A binder that settles on a charged protein surface has to displace water from polar groups and offer them suitable partners in return, while also fitting the nonpolar side chains between them. The site on the bacterial UPF0251 protein BXY64_1991 poses this problem, with acidic, basic and hydrophobic residues spread over helices, strands and loops. The binder here is a nanobody, with binding loops CDR1, CDR2 and CDR3. Every structure and binding effect described is computed, not measured.

The target sequence is: MPRRTRLRKVVEPPRFKGYRPYGVNSKRRESIELLYEEYEAIKLADYDLMNHKEAAEIMGISRPTFARIYEAARRKIAQALVEAKNIKTVYGNAIMDKDWFVCNKCHARFNIPKTMTSDKCPACNSNDIESLNK

The starting nanobody is: EVQLVESGGGVVQPGGSLRLSCAASGFHLLAYEMAWYRQAAGIERELIASIRGRARIYYVDSVKGRFTISRDNSENTMYLQMNSLRAEDTGLYYCARSYYPNEIPPYWGQGTLVTVSS

Structure prediction before any mutation:
């Protein structure tokens, strides 16, 4: 039986594909997969300094679910730092407004407000963009 | 639907005070970079103050100590308290929402006019 998994609202996704440590061995390294909802939890709690109740409400989830996602995110970041591993952002169980895009030429990730009709990348002016959702 | 509605502009003498309000709807303003911009005649909009989360506040040097940005999360409203107003503070004041600091905001209110004159 599938477990009940609620989609987590992500206000703004990562603008980047991930992080790589600098100054380490040039051997290829494993990546820690940081989910979009895990990125969001860190941002709301540690960057925006919201309490867990507020952050959970913004993400459309319960406070216990937020705490679980937040703890998982912190453990992944700590592991990446201590073990000098890459961080790779992955979509996860997220839902976002449909106005987020990625440019297939320059890989910029950006928002196009619903009040605008542009379908071009704001960084390189390419029209080769696609929805970042799903 | 994202909406930003400014209010509180008016005519005031130099040295006076005004409090601007920005009522937000369609989103939780606590989760975004919120800012006040000012536009004097013939000049581009200038960022004058911004707020993000509980503690990240910025002021341009010309308003530091005179202007205070704040918000009331229960009313989903941002404020700009403007004290010791000067003639050069005259202009249209816009509320704006962005995702990151230092980006051109994708969302703006209609503006509220502040006139500081003798």
């Amino acid at each position: 039986m599938p477990r009940r998994t609620r989609l987590r609202k992500v206000v703004e996704p990562p603008r980047f594909k991930g992080y790589r440590p600098y100054g380490v061995n040039s051997k290829r390294r494993e990546s820690i997969e940081l989910l979009y909802e895990e990125y969001e939890a860190i941002k709301l709690a540690d960057y925006d300094l919201m309490n867990h109740k507020e952050a959970a409400e913004i993400m459309g989830i319960s406070r216990p679910t937020f705490a679980r996602i937040y703890e998982a995110a912190r453990r992944k970041i700590a592991q990446a730092l201590v073990e000098a591993k890459n961080i790779k952002t992955v979509y996860g169980n997220a839902i976002m407004d449909k106005d987020w895009f990625v440019c297939n030429k320059c890989h910029a990730r950006f928002n196009i407000p619903k009040t605008m009709t542009s379908d071009k990348c704001p960084a390189c002016n390419s029209n080769d963009i696609e929805s970042l959702n799903k | 639907e994202v909406q930003l509605v400014e209010s509180g502009g008016g005519v005031v003498q130099p040295g006076g005070s005004l409090r601007l309000s920005c009522a937000a709807s369609g989103f939780h303003l606590l989760a975004y970079e919120m800012a006040w911009y000012r536009q004097a005649a013939g000049i581009e909009r200038e960022l004058i103050a911004s707020i993000r989360g509980r503690a990240r506040i910025y002021y341009v040097d010309s308003v530091k100590g005179r202007f205070t940005i704040s918000r009331d999360n229960s009313e989903n409203t941002m404020y700009l308290q403007m004290n010791s107003l000067r003639a050069e503070d005259t202009g249209l004041y816009y509320c704006a929402r962005s995702y990151y600091p230092n980006e051109i905001p994708p969302y703006w209110g209609q503006g509220t006019l502040v006139t500081v004159s003798s």

Residues are numbered sequentially along each chain, not by an antibody scheme. Each variant is made from, and compared with, the best design so far, called the reference.

The first variant carries L30N in CDR1, where leucine rests against the target's M50. Predicted binding is about the same, and the reference stays. Asparagine only grazes target M50 and I58, which suggests that the leucine contact contributes little at this stage.

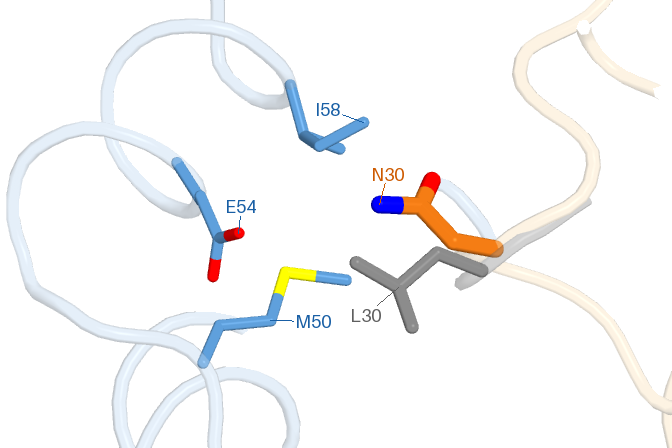
L30N beside target M50, E54 and I58, with the old side chain gray, the new one orange and target residues blue. These views use one predicted model apiece and draw its polar contacts as dashes; the description keeps to bonds found in a majority of the models.

H28K and P106D come as a pair, replacing a CDR1 histidine that touches target I58 and a CDR3 proline that touches target P113. Computed binding goes up, and both replacements enter the reference. K28 forms a salt bridge with target E57, D106 has no steady partner, and the binder's E103 pairs with target R15. Better charge pairing may be responsible, though neither replacement is tested alone.

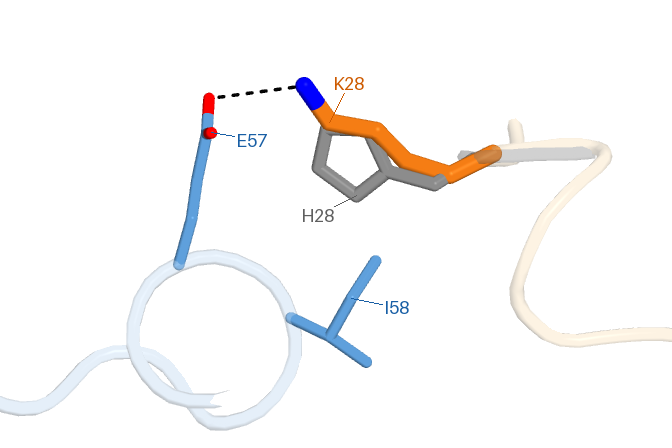
H28K with target E57 and I58.

P101S replaces a CDR3 proline that lies against target Y47 and hydrogen-bonds through its backbone to target R15. The modelled interaction gets stronger, and serine is carried forward. It bonds to target E12 through both backbone and side chain, and contacts R15. Meanwhile the binder's R52 gives up salt bridges with target E12 and D48, escapes the like charge of K43 and engages Y47. The gain plausibly comes from the new bonds to E12, perhaps helped by this rearrangement.

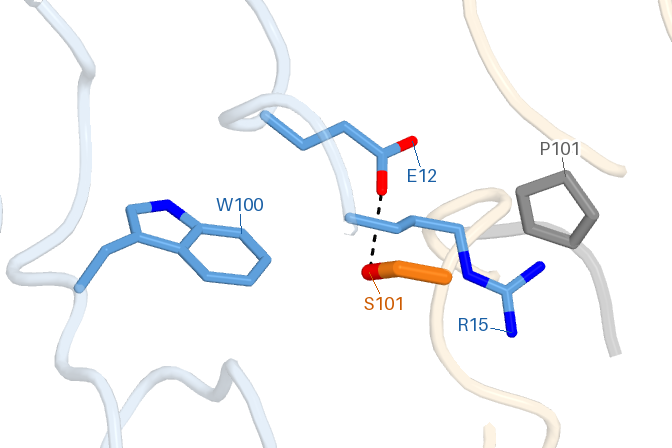
P101S with target E12, R15 and W100, the old binder laid onto the new pose.

The next variant combines A55R, at a CDR2 position with no stable contact, and S101P, at the serine bonded to target E12. It is predicted to bind worse and is set aside. R55 reaches target L49, while P101 and the binder's R52 resume their earlier contacts. Proline has neither a backbone NH nor a hydroxyl to offer E12, so the reversal could explain the loss without any harm from R55.

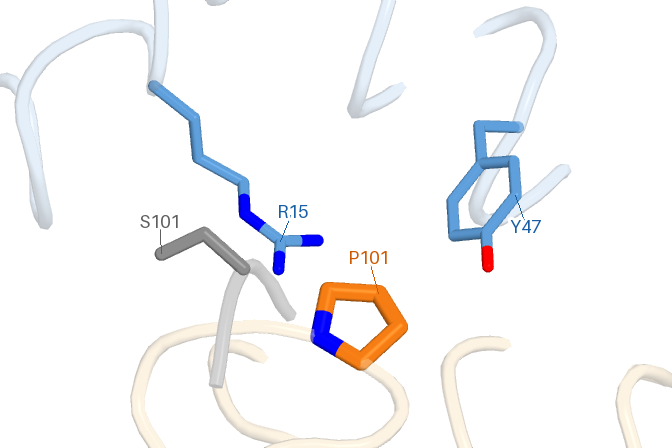
S101P with target R15 and Y47, the old binder laid onto the new pose.

R52Y changes the CDR2 arginine that leans on target Y47 and hydrogen-bonds to it. Computed binding goes down sharply, so arginine stays. Tyrosine bonds to target K43 and D48, but the binder's R54 loses its backbone bond with D48, and the binder's Y100 loses its hold on D48 too. The new bonds appear to come at the expense of more valuable ones made by neighbors.

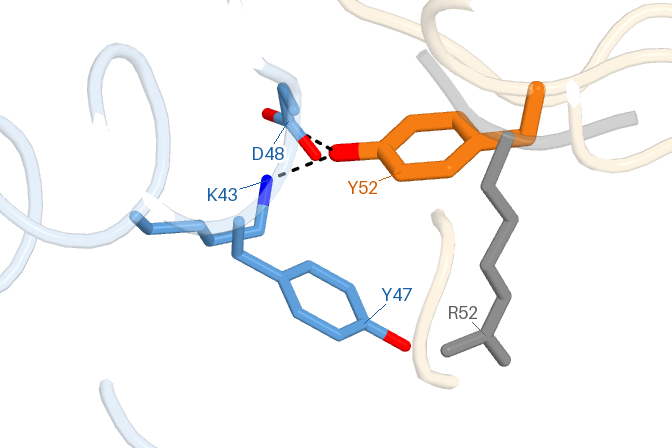
R52Y with target K43, Y47 and D48.

E33Q in CDR1 and E103P in CDR3 replace glutamates that have no lasting target contact in the current reference. The pair is computed to be favorable, and this variant becomes the reference. Neither new residue makes a steady contact either, so contacts do not explain the result. Removing negative charge near a partly acidic site could help, as could stiffening CDR3 with proline, but both ideas are conjecture.

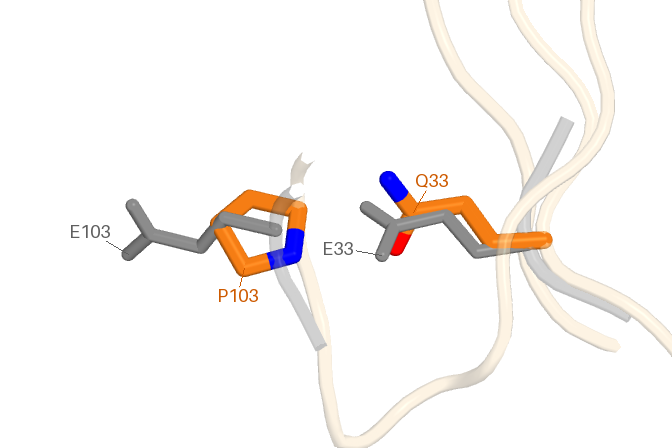
E33Q and E103P, with no target residue close enough to be drawn.

Y99L and I104P both fall in CDR3. The tyrosine lies across target V11, E12 and W100, whereas the isoleucine has no regular partner. Predicted binding is much weaker, and neither replacement is kept. L99 touches target K98 and W100 but misses V11 and E12, and P104 remains unengaged. Leucine may be too small to span the patch, although the proline could also distort the loop.

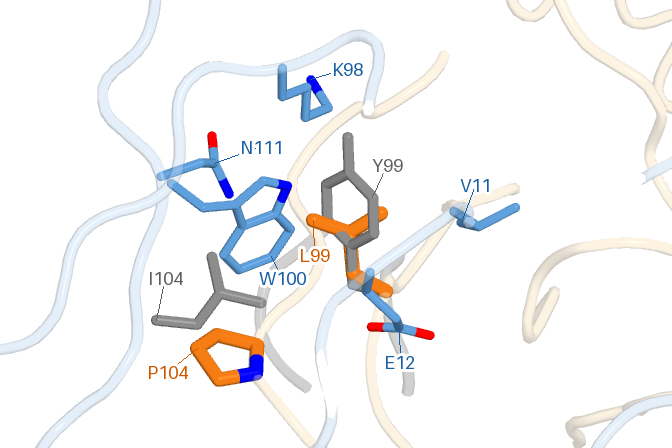
Y99L and I104P with target V11, E12, K98, W100 and N111.

Y99R changes the same tyrosine, this time together with S101W at the serine that meets target E12 and R15. The modelled interaction gets far weaker, leaving the reference unchanged. R99 forms salt bridges with target D97 and D99, and W101 contacts target R15, W100, R109 and F110. Neither position now holds target V11 or E12, however, and the added contacts seem a poor exchange for that loop.

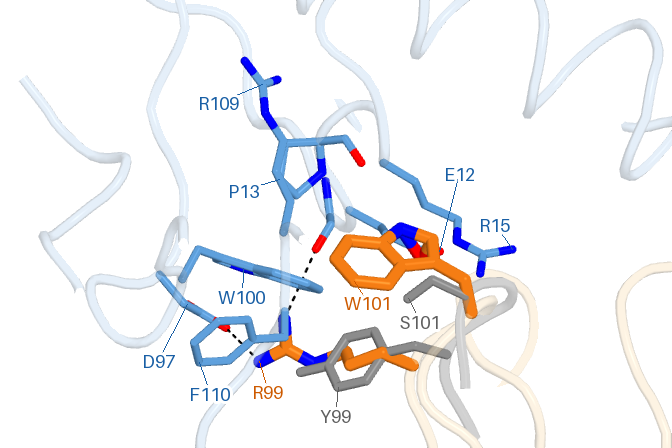
Y99R and S101W with target V11, E12, P13, R15, D97, W100, R109 and F110.

In another variant, R56F accompanies Y100N. The CDR2 arginine touches target Y47 and bonds to its backbone. The CDR3 tyrosine sits against target K43, Y47 and D48, bonding to D48 and, through its backbone, to E12. This design is predicted to bind much worse and is dropped. F56 still touches Y47 but loses the bond, and N100 keeps only the backbone link to E12. Both replacements strip contacts from the same target helix, so either could account for the decline.

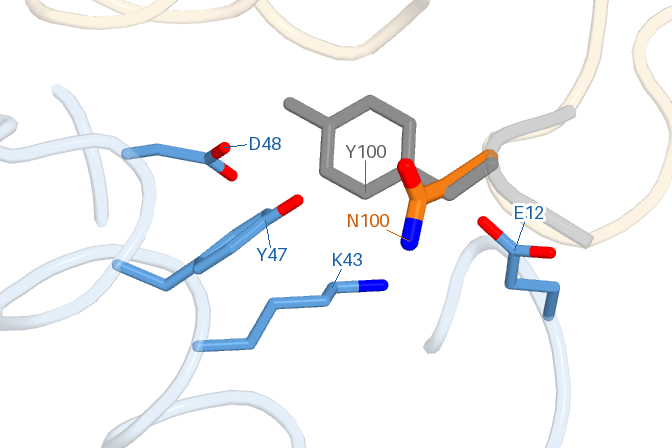
Y100N with target E12, K43, Y47 and D48.

S101V puts a branched, nonpolar side chain where serine's hydroxyl bonds to target E12. Computed binding goes down, and serine is retained. Valine preserves the backbone bond and rests against target E12, R15 and W100, but cannot make the side-chain bond. Extra nonpolar contact apparently does not make up for the hydroxyl.

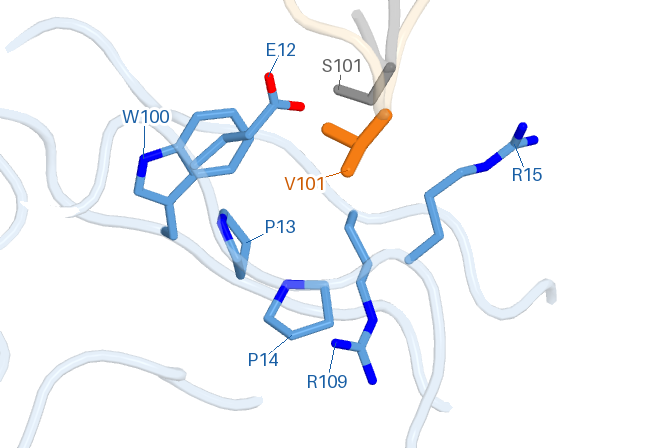
S101V with target E12, P13, P14, R15, W100 and R109.

S101Y exchanges that serine, with its bonds to target E12, for a residue whose hydroxyl sits at the end of a ring. The replacement is computed to be strongly unfavorable and is not kept. The backbone bond and the contact with target R15 survive, but the hydroxyl now bonds to target Y39. A hydroxyl probably helps here only on a side chain short enough to present it to E12.

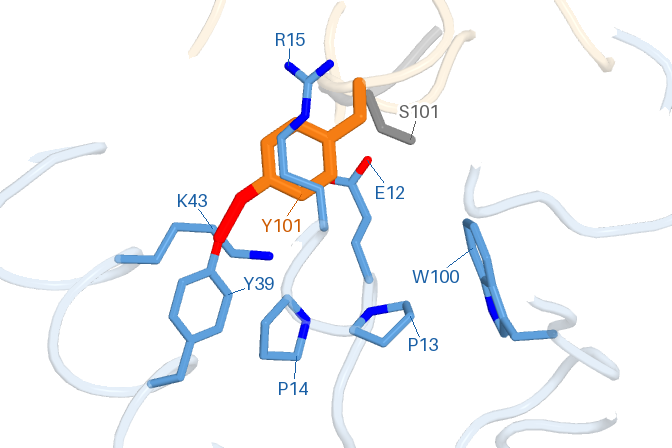
S101Y with target E12, P13, P14, R15, Y39, K43 and W100.

R52Y and Y99R now appear together, replacing the arginine on target Y47 and the tyrosine on target V11, E12 and W100. Predicted binding is far weaker, and the reference holds. Y52 again bonds to target K43 and D48, while the binder's R54 and Y100 lose their bonds to D48. R99 pairs with target D97 and D99 but leaves V11. Since R52Y was already costly alone, this suggests that R99 cannot rescue it, without revealing the effect of R99 itself.

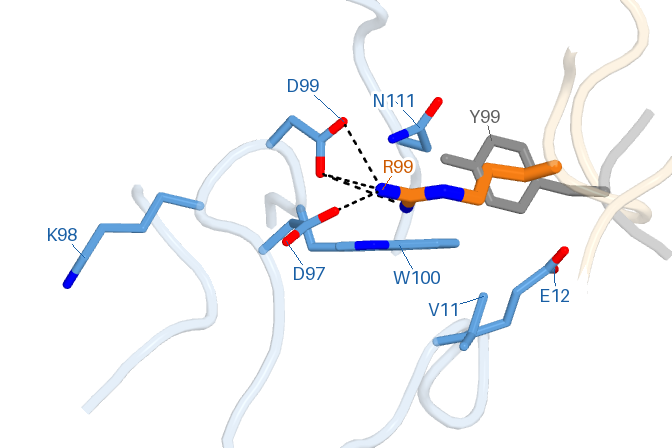
Y99R with target V11, E12, D97, K98, D99, W100 and N111.

S101D places a carboxylate where serine touches both the acidic E12 and the basic R15 of the target. The modelled interaction gets weaker, so serine remains. Aspartate only brushes R15 and loses the bonds to E12, and the binder's R52 shifts from target Y47 back toward E12, K43 and D48. Repulsion between aspartate and E12 is a likely cause.

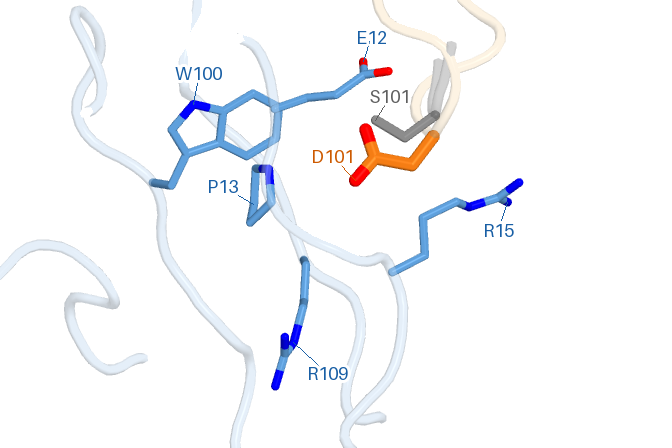
S101D with target E12, P13, R15, W100 and R109.

A31I enlarges a CDR1 alanine that sits against target I58. Computed binding drops steeply, and alanine is kept. Isoleucine touches target V11 as well as I58, but the binder's L30 loses contact with target E54, and the binder's R54 loses its backbone bond with target D48. The added bulk may wedge neighboring residues away from the surface.

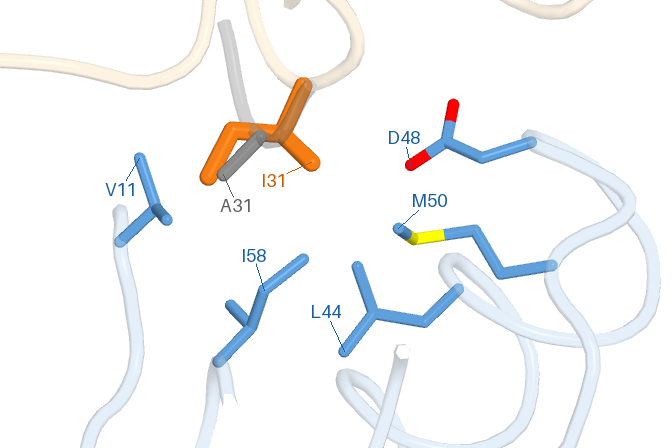
A31I with target V11, L44, D48, M50 and I58.

K28Y and A31Y introduce aromatic rings at CDR1 positions that both touch target I58 in the reference. The variant is predicted to bind far worse and is not adopted. Its placement on the target is too uncertain for contacts to be described. Crowding at position 31 would agree with the A31I result, but K28Y may also contribute.

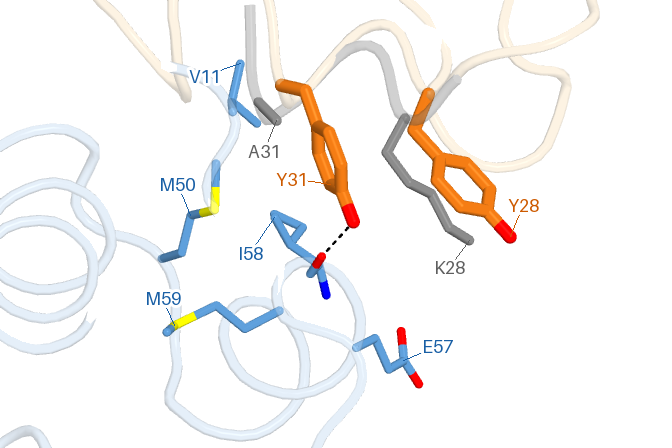
A31Y and K28Y with target V11, M50, E57, I58 and M59.

The best design of the series carries H28K, E33Q, P101S, E103P and P106D. Its predicted binding is much stronger than that of the start, and its interface is modelled with confidence. In this model K28 lies against target I58 without the earlier salt bridge to E57, while D106 pairs with target K98.

Its sequence is: EVQLVESGGGVVQPGGSLRLSCAASGFKLLAYQMAWYRQAAGIERELIASIRGRARIYYVDSVKGRFTISRDNSENTMYLQMNSLRAEDTGLYYCARSYYSNPIPDYWGQGTLVTVSS

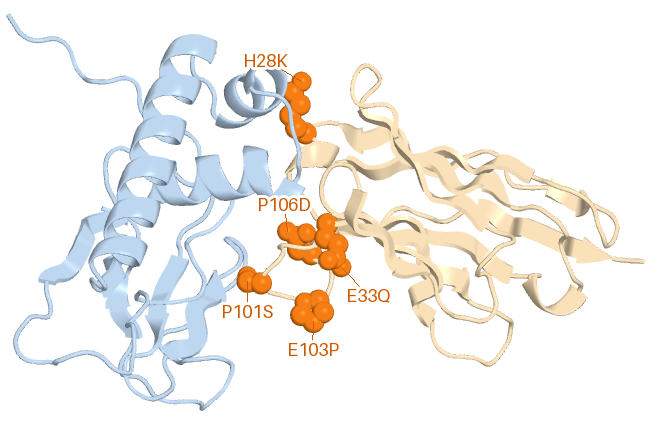
The whole final complex, with the target pale blue, the binder pale orange and the side chains that differ from the start as orange spheres.

For this target, the predictions favor a binder that holds both the loop around V11 and E12 and the helix around Y47 and D48. In CDR3, that means tyrosine at 99 to span target V11, E12 and W100, and tyrosine at 100 to reach target K43, Y47 and D48, although each is changed only alongside another replacement. The evidence is clearest at binder position 101, where small, neutral serine can donate hydrogen bonds to target E12 and is preferred to proline, valine, aspartate and tyrosine.

In CDR2, the favored arrangement has arginines at 52 and 56 on target Y47, with the backbone of R54 bonded to target D48. CDR1 appears to need a small residue at 31 against target I58, while position 30 tolerates asparagine. Binder K28 with D106, and Q33 with P103, are favored as pairs. The predictions argue against bulk at 31 or 101, negative charge at 101 and tyrosine at 52, and more generally against new contacts that cost the existing hydrogen bonds to target E12 and D48.